# Mutations in a minibinder designed against a Bacteroidales sigma-70 factor

The target is an RNA polymerase sigma-70 factor from Bacteroidales, possibly a single domain of it.

Target sequence: MGENRDNIMQWVCEMALSDSQTALKSLYMSYFGRLMRFVSLYVSSPTESEEIVSDTFLALWNSRQQLPGVANFDSYIYTIARHKAISYYRKQNMEKISLDEVSIDLFTSTETTPEEDFISQEGIKRLNMAIESLPAKCKVAFKLIREDKLKYKEAADILDISVKTLEAHLANAVRKLREALAEDTSI

Starting binder sequence: MSRRSRLSRRERERRREVARYAELPGTALERSFDAFLAAMQAKQRGEPTPPYRELFRREVERGERELR

A model of the two together, with the target as the first chain:
Amino acid sequence: MGENRDNIMQWVCEMALSDSQTALKSLYMSYFGRLMRFVSLYVSSPTESEEIVSDTFLALWNSRQQLPGVANFDSYIYTIARHKAISYYRKQNMEKISLDEVSIDLFTSTETTPEEDFISQEGIKRLNMAIESLPAKCKVAFKLIREDKLKYKEAADILDISVKTLEAHLANAVRKLREALAEDTSI
Amino acid sequence: MSRRSRLSRRERERRREVARYAELPGTALERSFDAFLAAMQAKQRGEPTPPYRELFRREVERGERELR
């Protein structure tokens, strides 16, 4: 019965056109868990993650009239969540956290399976797994620079590292992603 | 001194804790939405938000009991 994507866009339209809080609830129920997992990549506690997710839904509500025009709602809501997480992290950066000890050596490679290499759709899945397997600083550095378009100095300040270290994290992230794409070149 | 193995264990433990919060039972998640909505409405009026974190924490604890 009806695809989840069709339901999501129906709720987006109801929220935009009718100020429907019931539609907002449906979106909340559908995305809350996914967003909690996502923002946890940027902050250290579930309580902070939950606050960011809540602020994301507030932003959706406040911009609801624009949402029917968004080409990819998943991309849009995750982008809002990431921007909120970065803003939250910046406020926390004045307080104390050293990211050098947390992320540079904290890395777990995602192992690929033969089945994933065999199918090009699984190649895309491997790329996503590679992104998720990056050390937290590498992953955040990649997102800050390539997706959020921050200046190198600003991203380095957010992460409390030198620009040189930021560039190393970015180069490492890009190399790993490029390797994943190279295995998927048969198309 | 390498901190990789300790941080990796902390990262896995943190992910498990986040999963606990992210996988609330439906009724607990609905109550979480009610707390969010109350906070959202207060914020839109420029008022102090209610103690939303405390309410959210309670719904997590209730959800854990319901899963038992």
């Amino acid at each position: 019965m009806g695809e989840n994507r069709d339901n999501i866009m129906q709720w987006v339209c109801e929220m935009a056109l009718s100020d429907s809080q019931t539609a907002l609830k449906s979106l909340y129920m559908s995305y809350f868990g996914r967003l909690m997992r996502f923002v946890s990549l940027y902050v250290s506690s579930p309580t902070e993650s939950e606050e960011i997710v809540s602020d994301t839904f507030l932003a959706l509500w406040n911009s609801r009239q624009q949402l029917p025009g968004v080409a990819n709602f998943d991309s849009y809501i995750y982008t809002i969540a990431r921007h909120k997480a970065i803003s939250y992290y910046r406020k926390q950066n004045m307080e104390k956290i050293s990211l050098d000890e947390v992320s540079i050596d904290l890395f777990t490679s995602t192992e690929t399976t033969p089945e994933e290499d065999f199918i090009s759709q699984e190649g895309i899945k491997r790329l996503n797994m590679a992104i998720e397997s990056l050390p937290a600083k590498c992953k955040v550095a990649f997102k800050l620079i390539r997706e959020d378009k921050l200046k190198y100095k600003e991203a380095a300040d957010i992460l409390d590292i030198s620009v040189k270290t930021l560039e190393a994290h970015l180069a490492n992230a890009v190399r790993k992603l490029r390797e994943a794409l190279a295995e998927d070149t048969s198309i | 001194m390498s901190r990789r193995s300790r941080l990796s264990r902390r990262e896995r433990e943190r992910r498990r804790e986040v999963a606990r919060y992210a996988e609330l039972p439906g009724t607990a998640l609905e109550r979480s939405f009610d707390a969010f909505l109350a906070a959202m409405q207060a914020k839109q009026r420029g008022e102090p938000t209610p103690p939303y974190r405390e309410l959210f924490r309670r719904e997590v604890e209730r959800g854990e009991r319901e899963l038992r």

All structures and binding effects described here are model predictions, and experiments might show something different.

Design 1. G26P: predicted binding improves over the starting design. Binder position 26, in helix 2, only grazes target M29 as either glycine or proline, so the contacts do not explain the gain. Proline may help by stiffening the backbone near the start of the helix. The mutation is carried forward.

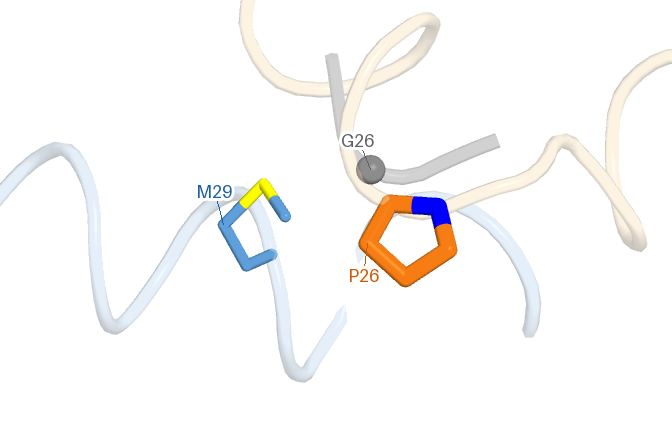
G26P beside target M29, with the old binder laid onto the new pose and the old residue in gray, the new in orange and the target's in blue. In every panel, a dashed line is a polar contact in that particular model; the description keeps to bonds found in a majority of the models.

Design 2. Computationally, the binder carrying A19D binds comparably to the best design so far. The helix 1 alanine has no steady target contact, whereas aspartate forms a salt bridge with target R37. The pose shifts, bringing binder E23 against R37 and letting binder Q44 hydrogen-bond to target N62. These additions yield no net benefit, and A19 stays.

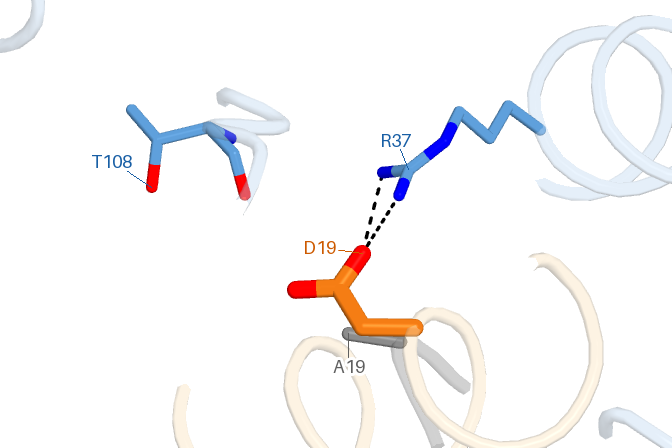
A19D with target R37 and T108, the old binder laid onto the new pose.

Design 3. Should A19E be made, recognition of the target is predicted to remain about that of the best design so far. The longer acid also pairs with target R37. For both acids, the attraction may only repay the cost of stripping water from the charges. The mutation is not kept.

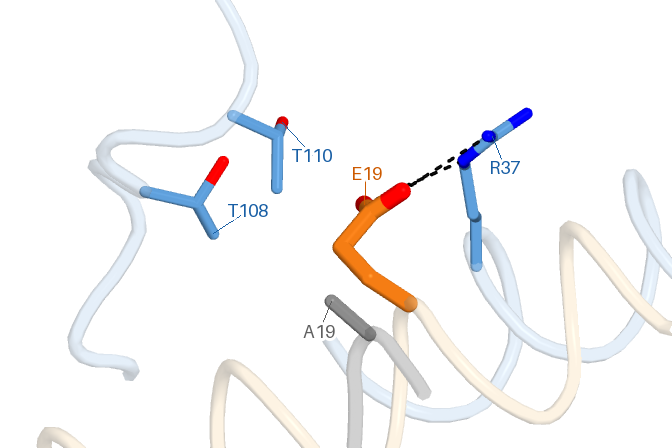
A19E with target R37, T108 and T110, the old binder laid onto the new pose.

Design 4. Owing to L29Y+F33D+R57H, the modelled complex weakens greatly relative to the best design so far. In helix 2, binder L29 originally rests on target Y28, M29 and F32, and binder F33 on target L24, K25 and Y28; binder R57, in helix 3, only brushes target T47. The variant cannot be placed reliably and is discarded. Putting a charge into the largely nonpolar site of F33 is a plausible cause, but the mutations are not separated here.

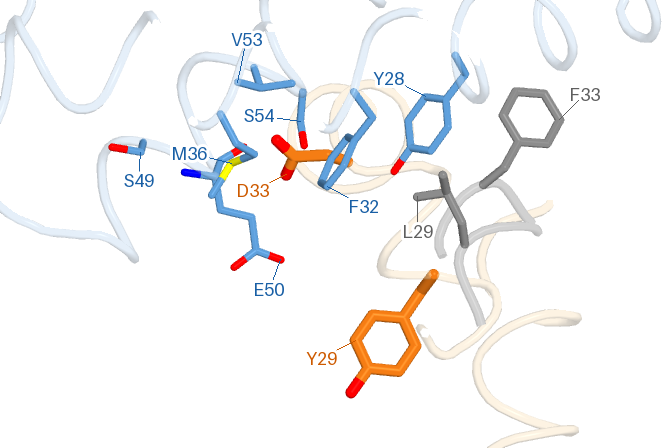
L29Y+F33D laid onto the earlier design's pose, near target Y28, F32, M36, E50 and S54.

Design 5. The F56V variant is expected to roughly keep the affinity of the best design so far. Both side chains at this helix 3 position lie against target E50, which suggests that the aromatic ring is dispensable. With nothing gained, F56 stays.

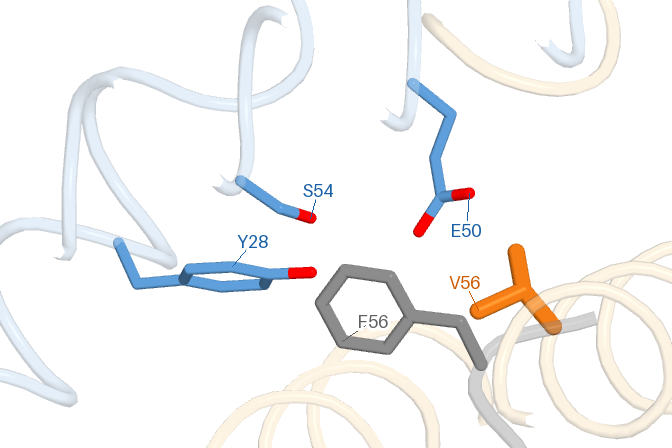
F56V with target Y28, E50 and S54.

Design 6. S32L: predicted binding improves over the best design so far. This helix 2 position trades a hydrogen bond to target Y28 for light contact with target Y28 and F32. In the shifted pose, binder F56 meets target M36 and P46, while binder E17, A22 and L29 lose their packing against target P46, G33 and Y28, respectively. The gain may come from this rearranged nonpolar packing more than from the leucine's own contacts. S32L is carried forward.

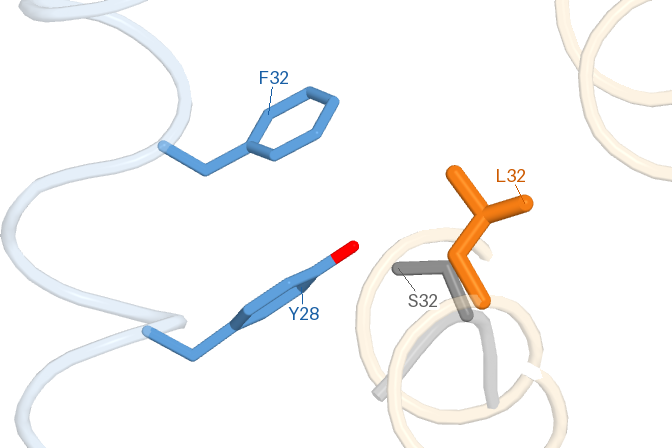
S32L with target Y28 and F32.

Design 7. In the computation, the binder carrying R14E+Y21R+L32S binds more favorably than the best design so far. In helix 1, R14 sits near the like charge of target K137, whereas E14 hydrogen-bonds to target S44 and leans on P46. Binder R21 gives up the tyrosine's contact with target M36, keeps P46 and adds a salt bridge to E50. The restored binder S32 fits against target Y28 and hydrogen-bonds to it through side chain and backbone. As the pose shifts, binder E17 and V18 also reach target P46, although binder L37 leaves target Q21 and binder R53 loses its bridge to target E51. Better charge matching is a likely contributor, but no single mutation can be credited. All three are carried forward.

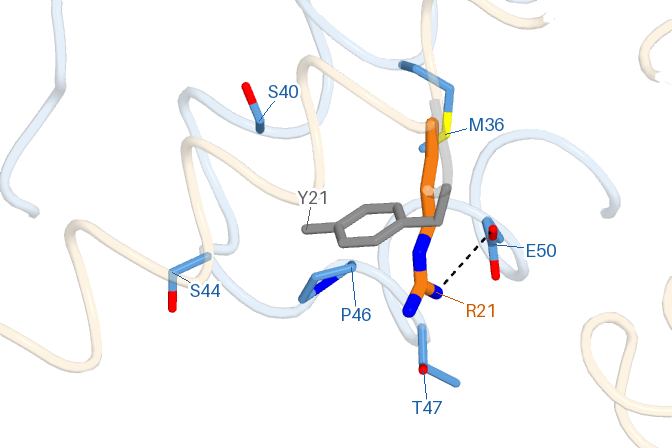
Y21R with target M36, S40, S44, P46, T47 and E50.

Design 8. Should P51E be made, predicted recognition of the target falls far below that of the best design so far. The binder's loop proline just reaches target E51, and the glutamate finds no steady partner. The pose shifts: binder R53 regains target E51, but binder Y52 loses its hold on target E50 and E51, and binder S32 its backbone hydrogen bond. Proline may shape the loop that positions Y52, and an acid may be repelled by this acidic patch. P51 is retained.

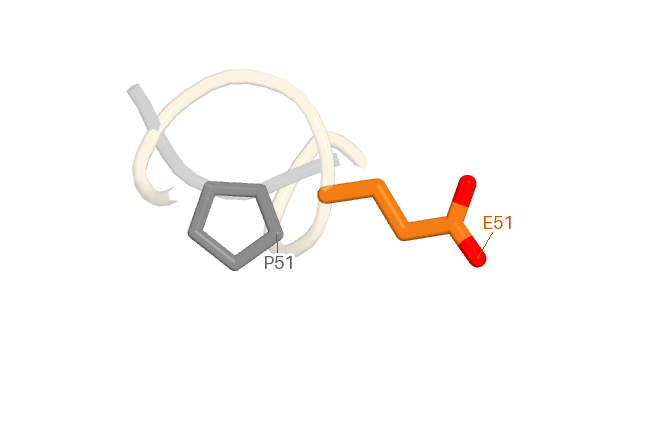
P51E, with the old binder laid onto the new pose and no target residue close enough to be drawn.

Design 9. Owing to L29F, the complex is predicted to weaken sharply against the best design so far. Leucine nestles among target Y28, M29 and F32, while the phenylalanine variant has no trustworthy pose. Both residues are hydrophobic, so the site probably selects for size and shape. L29 stays.

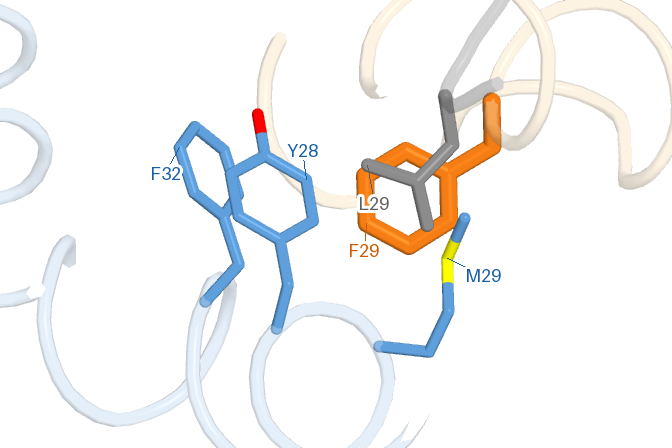
L29F with target Y28, M29 and F32.

Design 10. The E30D+F33L+F36Y variant is expected to lose much of the affinity of the best design so far. Along helix 2, binder E30 originally contacts target K25 and M29, binder F33 covers target L24, K25 and Y28, and binder F36 sits among target L24, Y28, S54, F57 and L58. No reliable pose emerges. Shorter side chains at 30 and 33 may leave gaps, and a hydroxyl at 36 may be costly to bury, but their shares are unknown. None is kept.

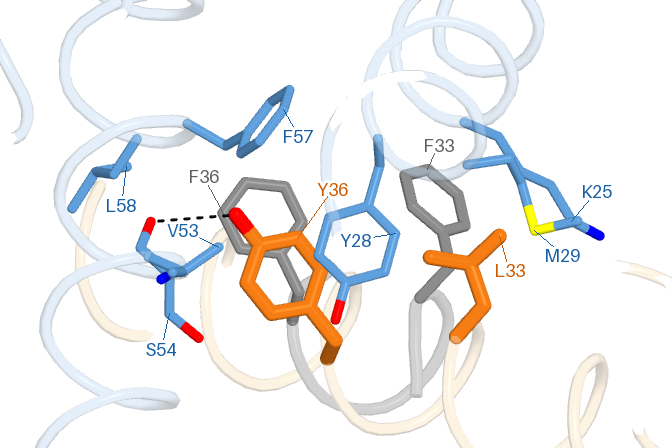
F33L+F36Y with target K25, Y28, M29, S54, F57 and L58.

Design 11. R15T+V18L+L29M: computed binding deteriorates severely versus the best design so far. Beforehand, binder R15 only skims target D105, binder V18 fits against target S40 and P46, and binder L29 occupies its site beside target M29. The variant's placement is too uncertain for new contacts to be read. The loss is consistent with a need for leucine at 29, though the helix 1 mutations may also matter. The set is dropped.

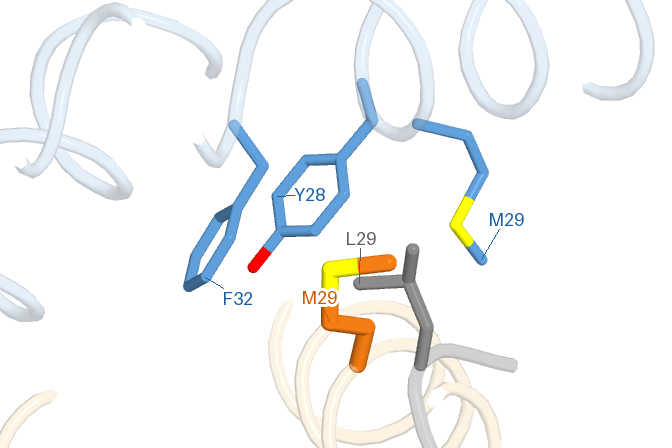
L29M with target Y28, M29 and F32.

Design 12. Computationally, the binder carrying E17L binds far less favorably than the best design so far. Either side chain at this helix 1 position touches target P46, so the local contact does not explain the loss. Elsewhere some contacts form, but binder S32 loses its packing and backbone hydrogen bond with target Y28, and binder K43 its salt bridge with target D55, suggesting an indirect effect. E17 is retained.

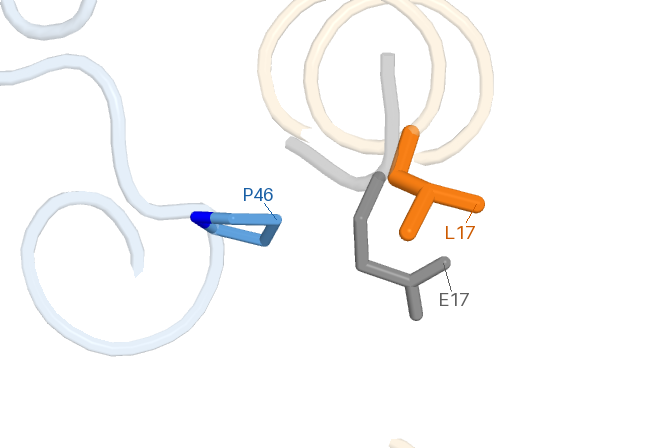
E17L with target P46.

Design 13. Should S2H+F33W+F36L be made, modelled recognition of the target is much poorer than for the best design so far. Binder loop position 2 has no steady contact either way, and W33 keeps the phenylalanine's partners. Binder L36, however, holds only target Y28 and S54, losing L24, F57 and L58. The pose shifts, and binder S32 loosens from target Y28. Underfilling the hydrophobic site at 36 is a reasonable explanation, although that mutation is not tested alone. The variant is set aside.

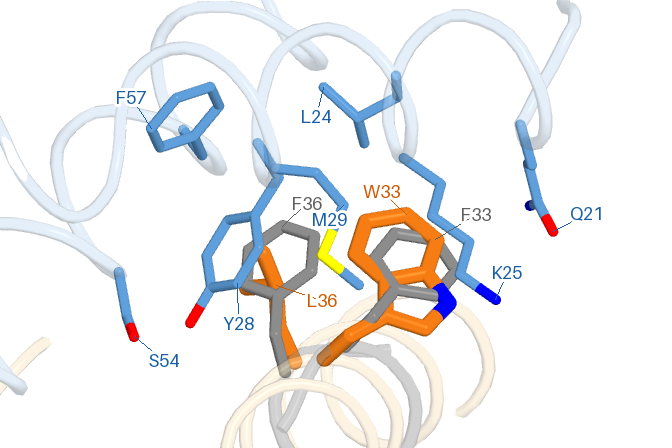
F33W+F36L with target Q21, L24, K25, Y28, M29, S54 and F57.

Design 14. Owing to E14R+R21Y+P50S, the predicted complex is much weaker than that of the best design so far. Binder R14 hydrogen-bonds to the backbone of target S40 instead of engaging S44 and P46. Binder Y21 lies on target M36, P46 and E50 but cannot form the salt bridge. The pose shifts, again loosening binder S32. The result supports the value of E14 and R21 together, although P50S, which has no steady target contact, could alter the binder's loop. None is carried forward.

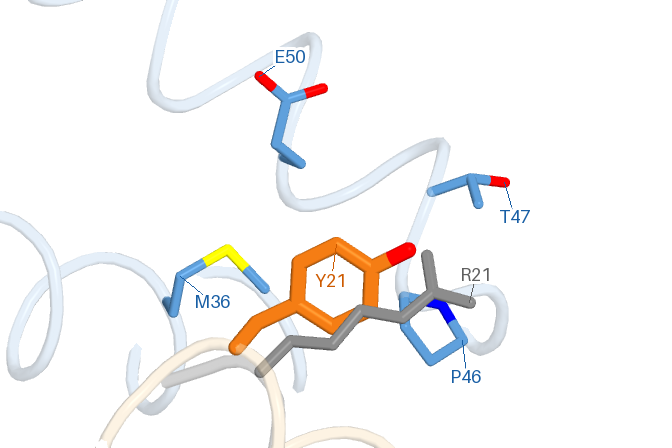
R21Y with target M36, P46, T47 and E50.

Design 15. The A22W variant is predicted to lose a great deal of affinity relative to the best design so far. The helix 1 alanine lightly touches target G33, M36 and R37. Tryptophan instead reaches target M36, P46 and E50, in a shifted pose that separates binder E14 and E17 from target P46 and binder V18 from target S40. The ring appears to displace the helix, and A22 stays.

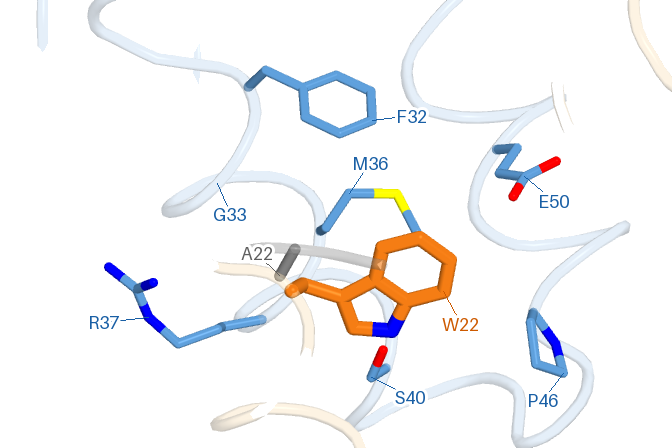
A22W with target G33, M36, R37, S40, P46 and E50.

Design 16. F33Y: predicted binding holds steady versus the best design so far. Tyrosine preserves the packing against target L24, K25 and Y28 and adds a hydrogen bond to the backbone of target Q21. Binder K43 gains contact with target L58, while binder L29 loses target Y28. The site seems to tolerate the hydroxyl without rewarding it, and F33 is retained.

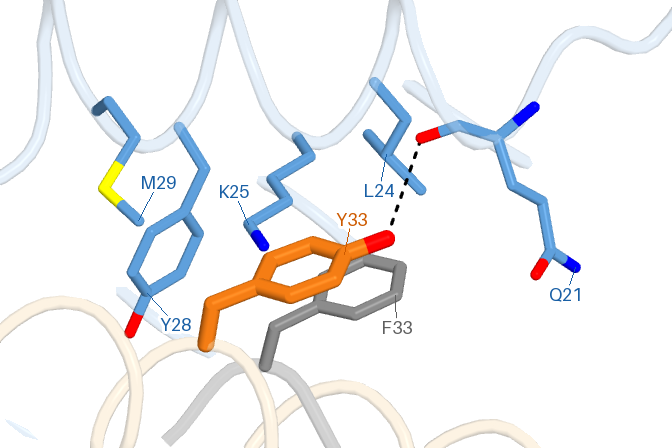
F33Y with target Q21, L24, K25, Y28 and M29.

Design 17. As modelled, the binder carrying A22H binds much less favorably than the best design so far. Histidine makes only glancing contact with target G33, M36, R37 and S40, and the pose shifts, with binder E14, E17 and V18 losing the same packing as with A22W. Both results suggest that helix 1 seats best with a small residue here. The mutation is dropped.

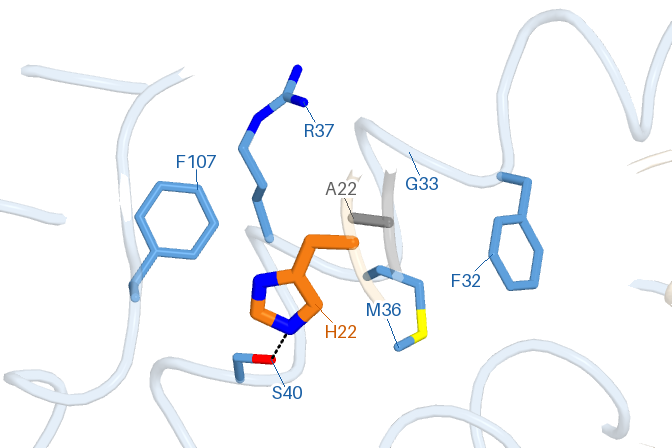
A22H with target F32, G33, M36, R37, S40 and F107.

Design 18. Should R21V be made, recognition of the target is expected to deteriorate greatly from the best design so far. Valine contacts target F32 and M36 in place of P46 and E50. Binder S32 and Y52 lose their backbone hydrogen bonds to the target, and binder K43 its salt bridge. Nonpolar contact apparently cannot replace arginine's reach and charge, so R21 stays.

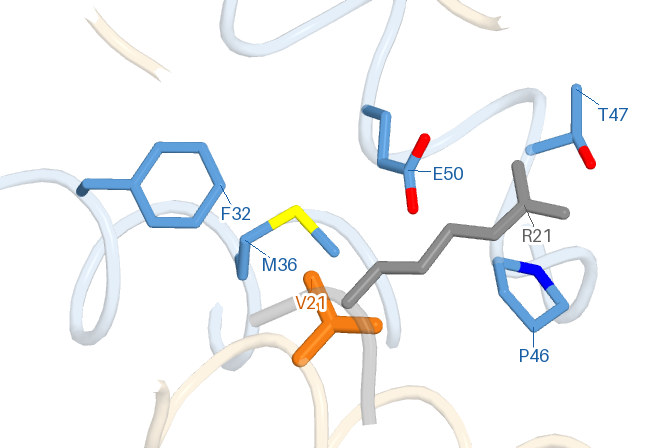
R21V with target F32, M36, P46, T47 and E50.

The best design overall is design 7, which differs from the start by R14E+Y21R+G26P. It is predicted to bind far better than the starting design, and its interface is modelled with confidence.

Final binder sequence: MSRRSRLSRREREERREVARRAELPPTALERSFDAFLAAMQAKQRGEPTPPYRELFRREVERGERELR

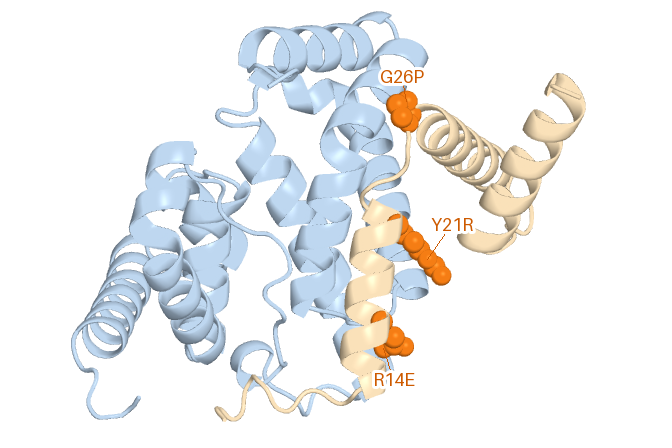
The whole final complex, with the target in pale blue, the binder in pale orange and the side chains that differ from the start as orange spheres.

The predictions favor a closely fitted hydrophobic face on binder helix 2: leucine at 29 against target Y28, M29 and F32, phenylalanine or tyrosine at 33, and phenylalanine at 36 reaching target L24, F57 and L58. Binder M40, beside target W61, and binder K43, paired with target D55, extend this face but are never varied. Proline is favored at binder position 26. Several much weaker designs lose the backbone hydrogen bond between binder S32 and target Y28, although leucine outperforms serine there in an earlier background.

On binder helix 1, the predictions favor E14 and R21 together, meeting target S44 and E50, respectively, with binder E17 and V18 against target P46 and a small residue at 22. They disfavor bulky rings at binder positions 22 and 29, leucine at 17, valine at 21, glutamate in place of the loop proline at 51 and, less certainly, smaller side chains at 33 and 36. An extra salt bridge from position 19 to target R37 brings no predicted gain.